The target is a DUF2384 domain-containing protein from Gammaproteobacteria, possibly just one domain of it. The site spans helical surfaces and adjoining loops, including the C-terminal tail, and the binder is a 125-residue nanobody.

Target sequence: MKRVEKTEHKNISLNFPKLEKCCEELLNEDEKAYLFPILVDWTGSDVNAALWLKSETISAFGGQTGLEVCRSHNSENFVHYIQHIEIGGFA

Starting nanobody: EVQLVESGGRLVRTGGSLRLSCAASGYTGFLLVVGWFRQAPGKEREVVAAIENPDSSTWYADSVKGRFTISRDNAKNTVYLQMNSLKPEDTAVYYCARPRDIGVTGLRPEDYDYWGQGTQVTVSS

Predicted complex (target, then binder):
């Protein structure tokens, strides 16, 4: 099952204020509209999602956090990484 | 530093039920991918069940399928293992574990990096 639809694009900053502040100018609006709902769903809240981005290290990116990956102008690869996880499973 | 704490293990009779919990303590060990493992005396640690985001995909060992249910409460950063119709062969120390990277979806102990200290489940005949 794919969760690629986004209808929250026009309300991103109102619905996800912690994530918006955390990402500032690191993500474009399309990336935010895709990532923010997914991260909130994973972590349970906007606050937790922002904390995940700031503190959880990712071995696929050499131990960088998601925020560090985005700061290095690598947000496209970060989005692809999240997309890959979304279609995971234990087959 | 991620610290996992299992709880809920105790002595129960054959046919009984028990619910185990796995919670992260300390800073920010989010439990997005969790495996439950067990180790009986003299045996190797074996995977029992696993759960991952997104869709809360689950996997179960054949020996527990239909009797055990893994679930997650993301808001509480807690994963549960509901164990029903318990049998003496379910007696073991139960461990929860997560990989360092949430992108890892393996079922082997070596796919997991953070482990709890375990909780004893004993099923009497």
């Amino acid at each position: 099952m794919k969760r690629v639809e986004k209808t929250e694009h026009k309300n991103i900053s109102l619905n996800f204020p912690k994530l918006e502040k955390c990402c500032e100018e690191l993500l474009n609006e399309d990336e935010k509209a895709y990532l923010f709902p997914i991260l909130v769903d994973w972590t349970g809240s906007d606050v937790n999602a922002a904390l995940w981005l700031k503190s959880e290290t990712i071995s696929a990116f050499g131990g960088q956090t998601g925020l560090e990956v985005c700061r290095s102008h690598n947000s496209e690869n970060f989005v692809h990484y999240i997309q890959h996880i979304e279609i995971g499973g234990f087959a | 530093e991620v610290q996992l704490v299992e709880s809920g293990g105790r002595l129960v009779r054959t046919g009984g039920s028990l619910r185990l919990s796995c919670a992260a303590s300390g800073y920010t060990g989010f439990l997005l991918v969790v495996g439950w493992f067990r180790q009986a005396p003299g045996k190797e640690r074996e995977v029992v069940a696993a759960i991952e985001n997104p869709d809360s995909s689950t996997w179960y060992a054949d020996s527990v399928k239909g009797r055990f249910t893994i679930s997650r409460d993301n808001a509480k950063n807690t994963v549960y293992l509901q164990m029903n119709s318990l049998k003496p062969e379910d007696t073991a120390v139960y461990y929860c574990a997560r990989p360092r990277d949430i992108g890892v979806t393996g079922l082997r102990p070596e796919d997991y990096d953070y482990w709890g200290q375990g909780t004893q489940v004993t099923v009497s005949s």

All structures and binding effects described here were computed, and none was measured at the bench. Numbering runs sequentially along each chain rather than by an antibody scheme. Each mutant was built on, and compared with, the best design up to that point, called the baseline.

## Mutant 1: D55N

D55N, in CDR2, likely favored complex formation by a large margin. The starting nanobody could not be placed reliably on the target, whereas in the mutant N55 hydrogen-bonded to the backbone of target I87. An amide can donate a hydrogen bond where aspartate cannot, and removing a negative charge near target E86 may also have helped. This became the baseline.

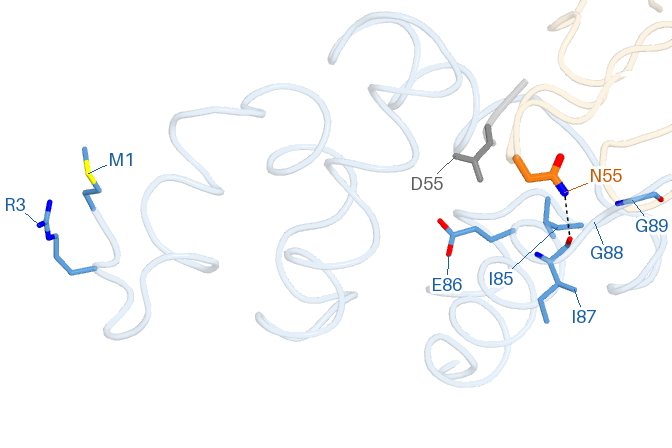
D55N near target I85 through G89, with the old side chain in gray, the new one in orange and target residues in blue. Throughout, dashed lines are the polar contacts of just the one model drawn; a bond that most other predictions lack is treated as absent in the text.

## Mutant 2: Y27T, F30H, S57I

With Y27T and F30H introduced in CDR1 and S57I in CDR2, predicted affinity fell sharply. In the baseline, Y27 lay against target L51 and S57 against target F90, while F30 nestled among target T43, N48, L51, W52 and E56. The mutant had no dependable pose. Losing aromatic bulk in CDR1 is a plausible cause, though the three changes were not separated.

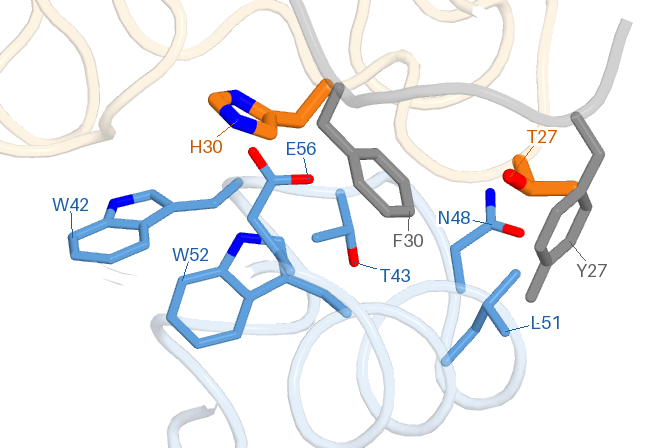
F30H and Y27T beside target T43, N48, L51, W52 and E56.

## Mutant 3: D101A

Relative to the baseline, D101A in CDR3 seemed in the model to strongly disfavor complex formation. The aspartate had rested on target I58 and hydrogen-bonded to both the backbone and side chain of target S59. A methyl group can make neither bond, which probably explains why no convincing complex emerged.

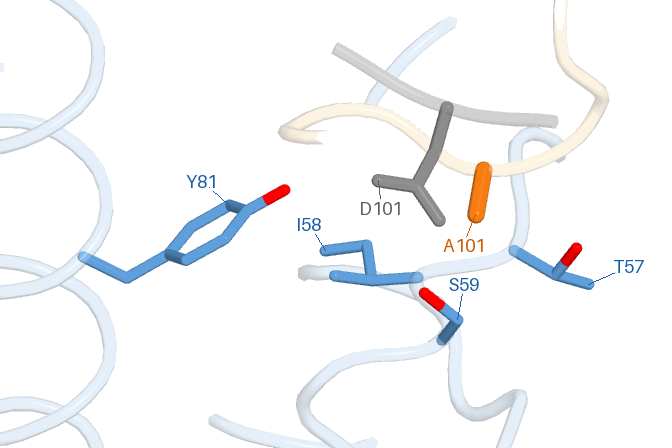
D101A beside target T57, I58, S59 and Y81.

## Mutant 4: F30N

F30N was tried on its own in CDR1, and predicted binding dropped steeply. The phenylalanine had covered the patch around target L51 and W52, with its backbone bonded to target E56. With asparagine, the binding mode became uncertain, suggesting that a small polar group cannot replace the ring on this partly hydrophobic surface.

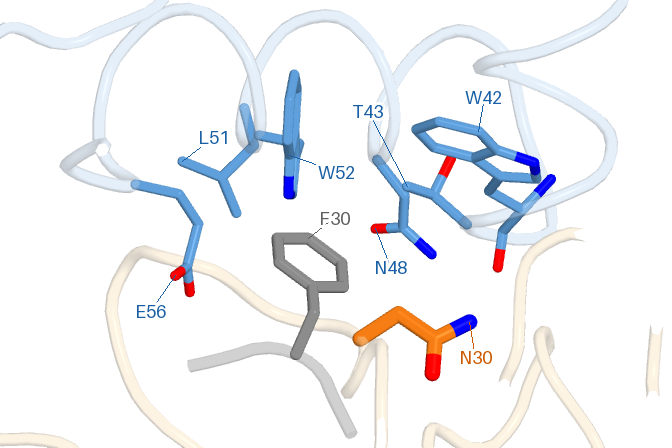
F30N laid onto the baseline pose, among target T43, N48, L51, W52 and E56.

## Mutant 5: I51T, I102M, G103E

I51T in CDR2, with I102M and G103E in CDR3, likely disfavored complex formation. Binder position 51 only grazed target F90 either way, and M102 kept the isoleucine's contacts with target W42, W52 and I85. E103 packed against and hydrogen-bonded to target Y81, replacing the glycine's backbone bond.

Elsewhere, binder F30, S57 and D101 lost their packing on target E56, F90 and I58, respectively. Accommodating the new CDR3 side chains may have loosened the wider fit.

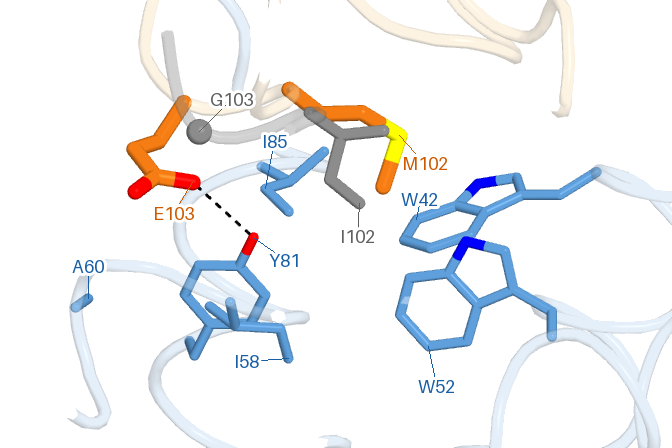
I102M and G103E among target W42, W52, I58, Y81 and I85.

## Mutant 6: D101H

With D101H introduced in CDR3, computed affinity fell a long way. The aspartate's hold on target I58 and S59 gave way to a poorly defined complex. Histidine can form hydrogen bonds, so polarity alone appeared insufficient. Taken with the alanine result, this pointed to a need for a compact acceptor facing target S59.

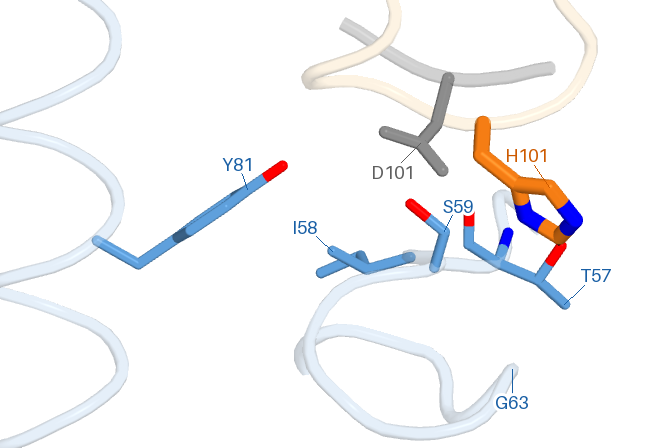
D101H beside target T57, I58, S59 and Y81.

## Mutant 7: Y27W, G29H, I102F

Against the baseline, Y27W and G29H in CDR1 plus I102F in CDR3 were predicted to disfavor complex formation. H29 gained packing on target E56, as did binder D101 on target S59. However, W27 merely brushed target L51, where tyrosine had packed, and F102 kept target W42 and W52 but lost I85.

Binder F30 also came away from target L51 and E56, and binder P54 from target I85. The larger rings may have displaced well-seated neighbors.

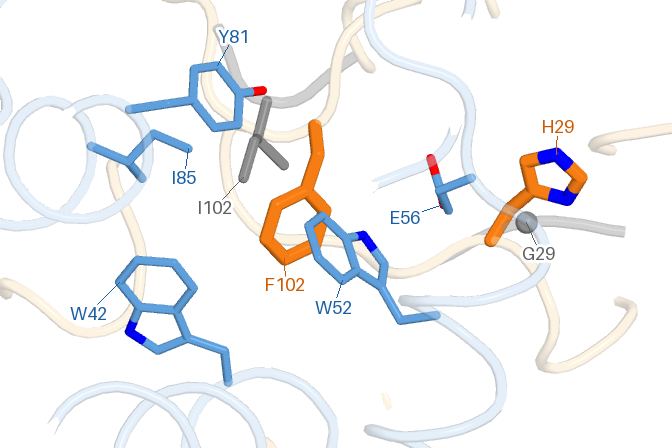
I102F and G29H with target W42, W52, E56, Y81 and I85.

## Mutant 8: P54E

P54E was tried in CDR2, and modelled binding dropped heavily. The proline had sat against target W42 and I85, and the mutant could not be docked with confidence. Glutamate would bring a charge to that hydrophobic spot, near the target's acidic D41 and E86, and would remove proline's restraint on the loop. Either effect could have contributed.

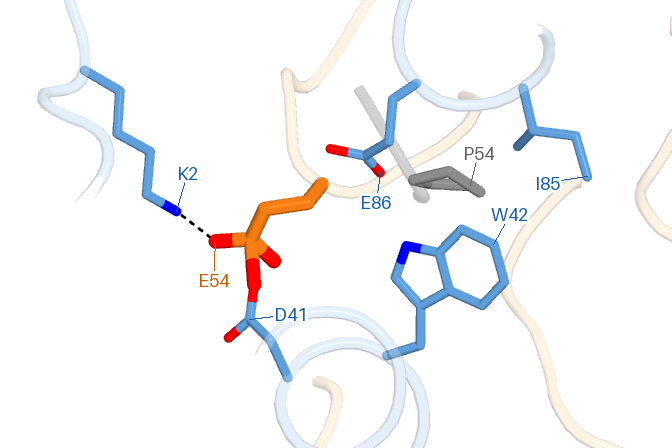
P54E among target D41, W42, I85 and E86.

## Mutant 9: N53I

N53I, in CDR2, likely favored complex formation to a large degree. Both side chains made only glancing contact with target W42, so direct packing did not explain the gain. Nearby, binder N55 gained packing and a hydrogen bond with the backbone of target G88, while binder E52 lost its bond to the backbone of target G89. The loop may have settled differently against the tail. N53I joined D55N in the baseline.

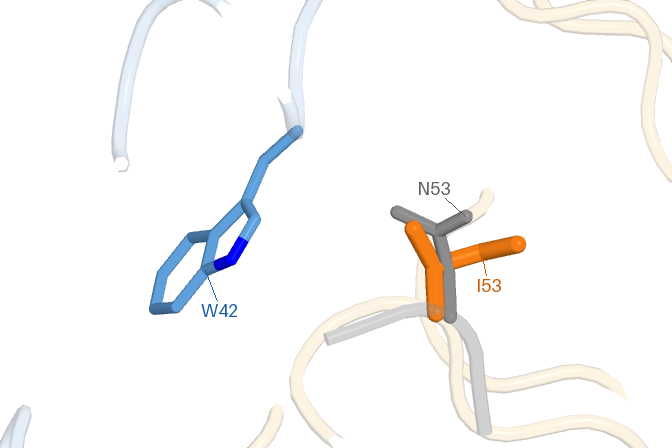
N53I next to target W42.

## Mutant 10: E52L, N55S, S56R

With E52L, N55S and S56R introduced in CDR2, predicted affinity rose. L52 extended the glutamate's contact with target F90 to include G89. S55 gave up the asparagine's packing on target E86 and G88 but kept the bond to the G88 backbone. R56 formed a salt bridge with target D41, where serine had had no consistent partner.

Binder L32 and I102 also picked up target W52 and Y81, respectively, and binder T105 bonded to the backbone of target G89. Better hydrophobic and charge matching could account for the gain, though no single change can be credited. All three were carried forward.

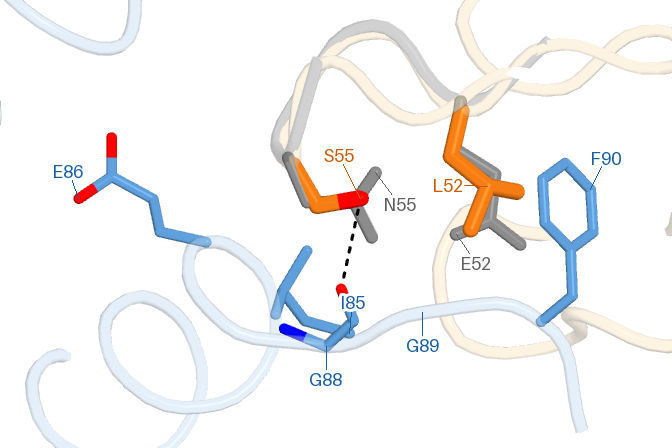
N55S and E52L along target E86, G88, G89 and F90.

## Mutant 11: R100K

Relative to the new baseline, R100K in CDR3 seemed to leave predicted complex formation essentially unaffected. Arginine and lysine both just skimmed target S59, so the swap preserved the charge and had little to disturb. The baseline kept R100.

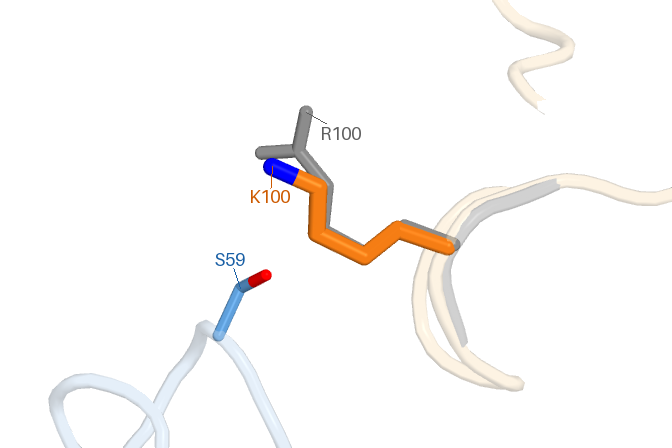
R100K next to target S59.

## Mutant 12: F30I, P54A, T105S

F30I, P54A and T105S were tried together, one in each CDR, and computed binding dropped. I30 held target T43, N48 and W52 but lost L51 and E56, while A54 retained the proline's partners. S105 kept the bond to target G89 but lost the threonine's packing on target F90 and its bonds to A91. Framework N74 also let go of the target D41 backbone. The smaller side chains probably left the interface less well filled.

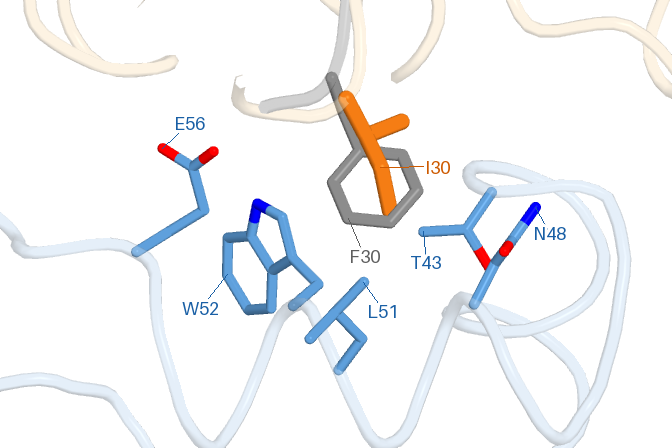
F30I among target T43, N48, L51, W52 and E56.

## Mutant 13: A50W, I51W, S57W

A50W, I51W and S57W, all in CDR2, likely disfavored complex formation severely. A50 and S57 had both lain against target F90, with I51 at its fringe, but of the tryptophans only W57 engaged the target. Binder F30 lost target E56 and binder P54 lost target I85. New contacts from binder Y27 and K76 to target S55 and T43 did not compensate. There was probably too little room for so much bulk.

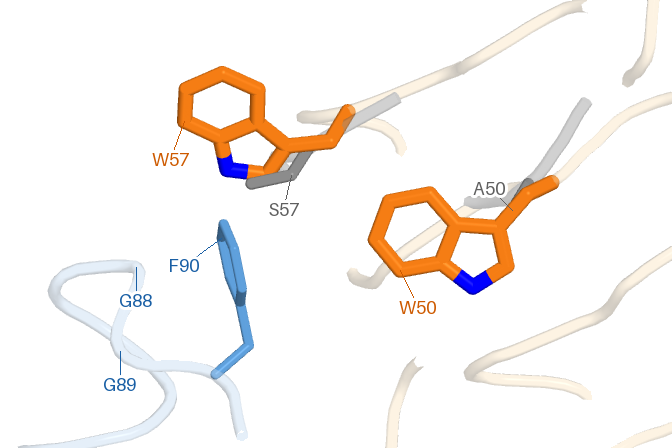
S57W and A50W around target G88, G89 and F90.

## Mutant 14: L52V, S55Y, D101N

With L52V and S55Y introduced in CDR2 and D101N in CDR3, modelled affinity fell drastically. The original residues had engaged target G89 and F90, G88, and I58 and S59, respectively, and no trustworthy pose remained. D101N is a reasonable suspect given the earlier changes there, but a tyrosine crowding the target's tail could also have been responsible.

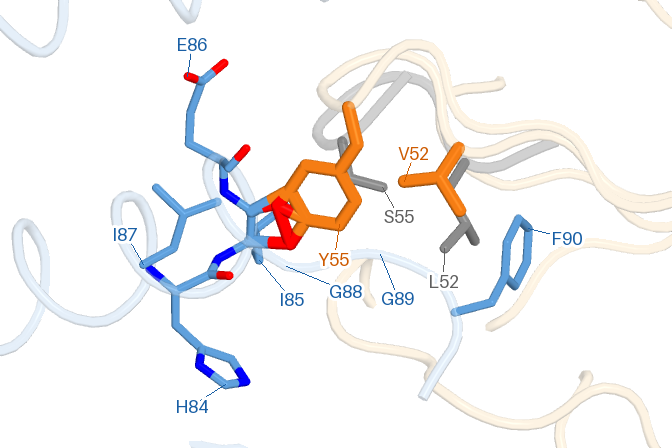
S55Y and L52V along target H84 through F90.

## Mutant 15: S55I

Compared with the baseline, S55I in CDR2 appeared in the model to disfavor complex formation. Isoleucine leaned on target E86 but could not reproduce the serine's bond to the backbone of target G88. Binder L32, S57 and I102 also lost contact with target W52, F90 and Y81, respectively. A neutral hydrogen-bond donor seemed to suit this position better than hydrophobic bulk.

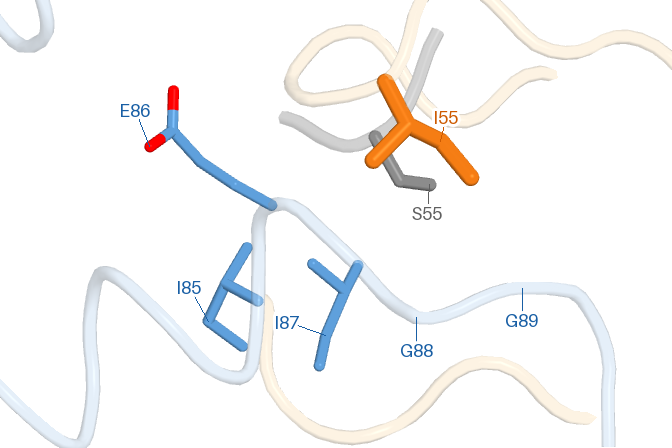
S55I beside target I85 through G89.

## Mutant 16: L32V

L32V was tried in CDR1, and predicted binding dropped sharply. Leucine had bridged target W42 and W52, whereas valine touched W42 and I85, and the nanobody shifted. Binder L31, P54 and R72 found new contacts with target W42, E86 and D41, but binder F30 lost target N48, L51 and the bond to E56. The shorter, beta-branched side chain apparently could not span both tryptophans.

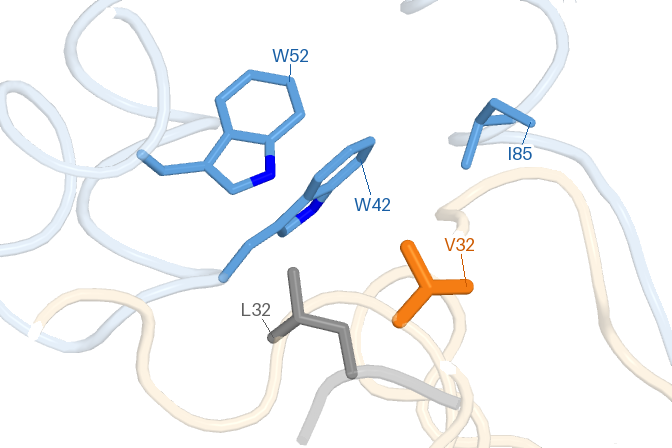
L32V among target W42, W52 and I85.

## Mutant 17: F30Y, L52V, R98H

F30Y, L52V and R98H, one in each CDR, likely disfavored complex formation by a wide margin. Y30 lost target L51 and E56, V52 kept target F90 but lost G89, and H98 gave up the arginine's salt bridge to target E56. Binder Y27 moved onto target E56 and binder K76 onto target T43, but other contacts with target W52, D41 and I58 disappeared. The losses were too widespread to pin on one change.

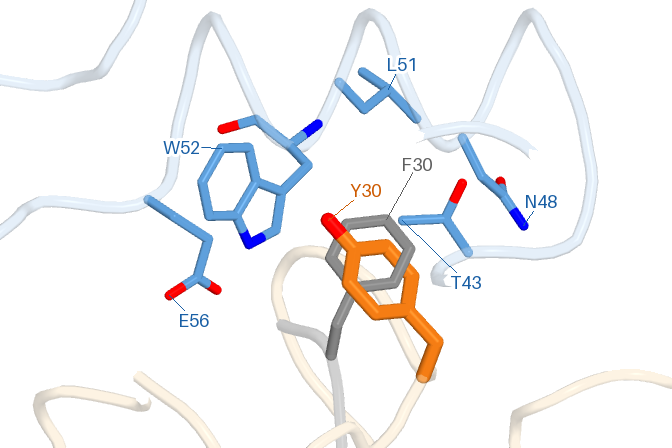
F30Y among target T43, N48, L51, W52 and E56.

## The best design and what the target favors

Mutant 10 was the best design overall, with far stronger predicted binding than the start and a confidently modelled interface. It differed from the start by E52L, N53I, D55S (by way of asparagine) and S56R, all in CDR2.

Final nanobody: EVQLVESGGRLVRTGGSLRLSCAASGYTGFLLVVGWFRQAPGKEREVVAAILIPSRSTWYADSVKGRFTISRDNAKNTVYLQMNSLKPEDTAVYYCARPRDIGVTGLRPEDYDYWGQGTQVTVSS

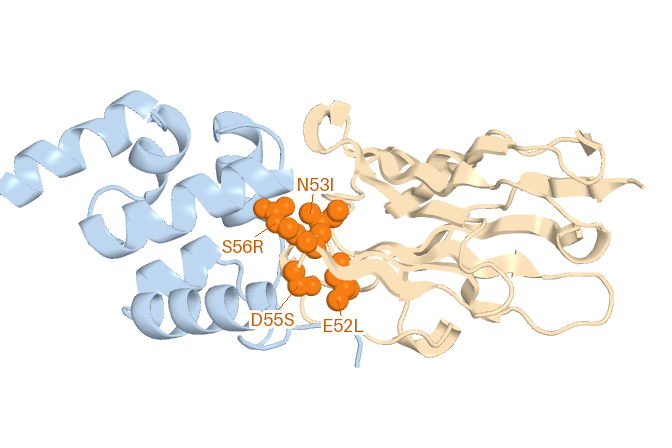
The final complex, with the target in pale blue, the binder in pale orange and the side chains that differ from the start as orange spheres.

On the target's helices, the predictions favored closely fitted hydrophobic side chains: binder F30 on the patch around target L51 and W52, L32 and I102 across target W42 and W52, and P54 against target W42 and I85. Among polar contacts, the best supported was binder D101 bonding to target S59. Binder R56 and R98 paired with target D41 and E56, though neither was varied alone.

Along the target's tail, the predictions favored a small neutral donor, serine or asparagine, at binder position 55. Binder A50, L52, S57, W59, T105 and L107 surrounded target F90, with T105 also bonding to the tail's backbone. Isoleucine was preferred to asparagine at binder position 53, perhaps through loop shape.

The predictions argued against acidic residues at binder positions 54 and 55, replacing F30 or D101, shortening L32, and adding several large rings at once. New contacts did not pay off in the mutants that also pulled F30 away from part of its patch.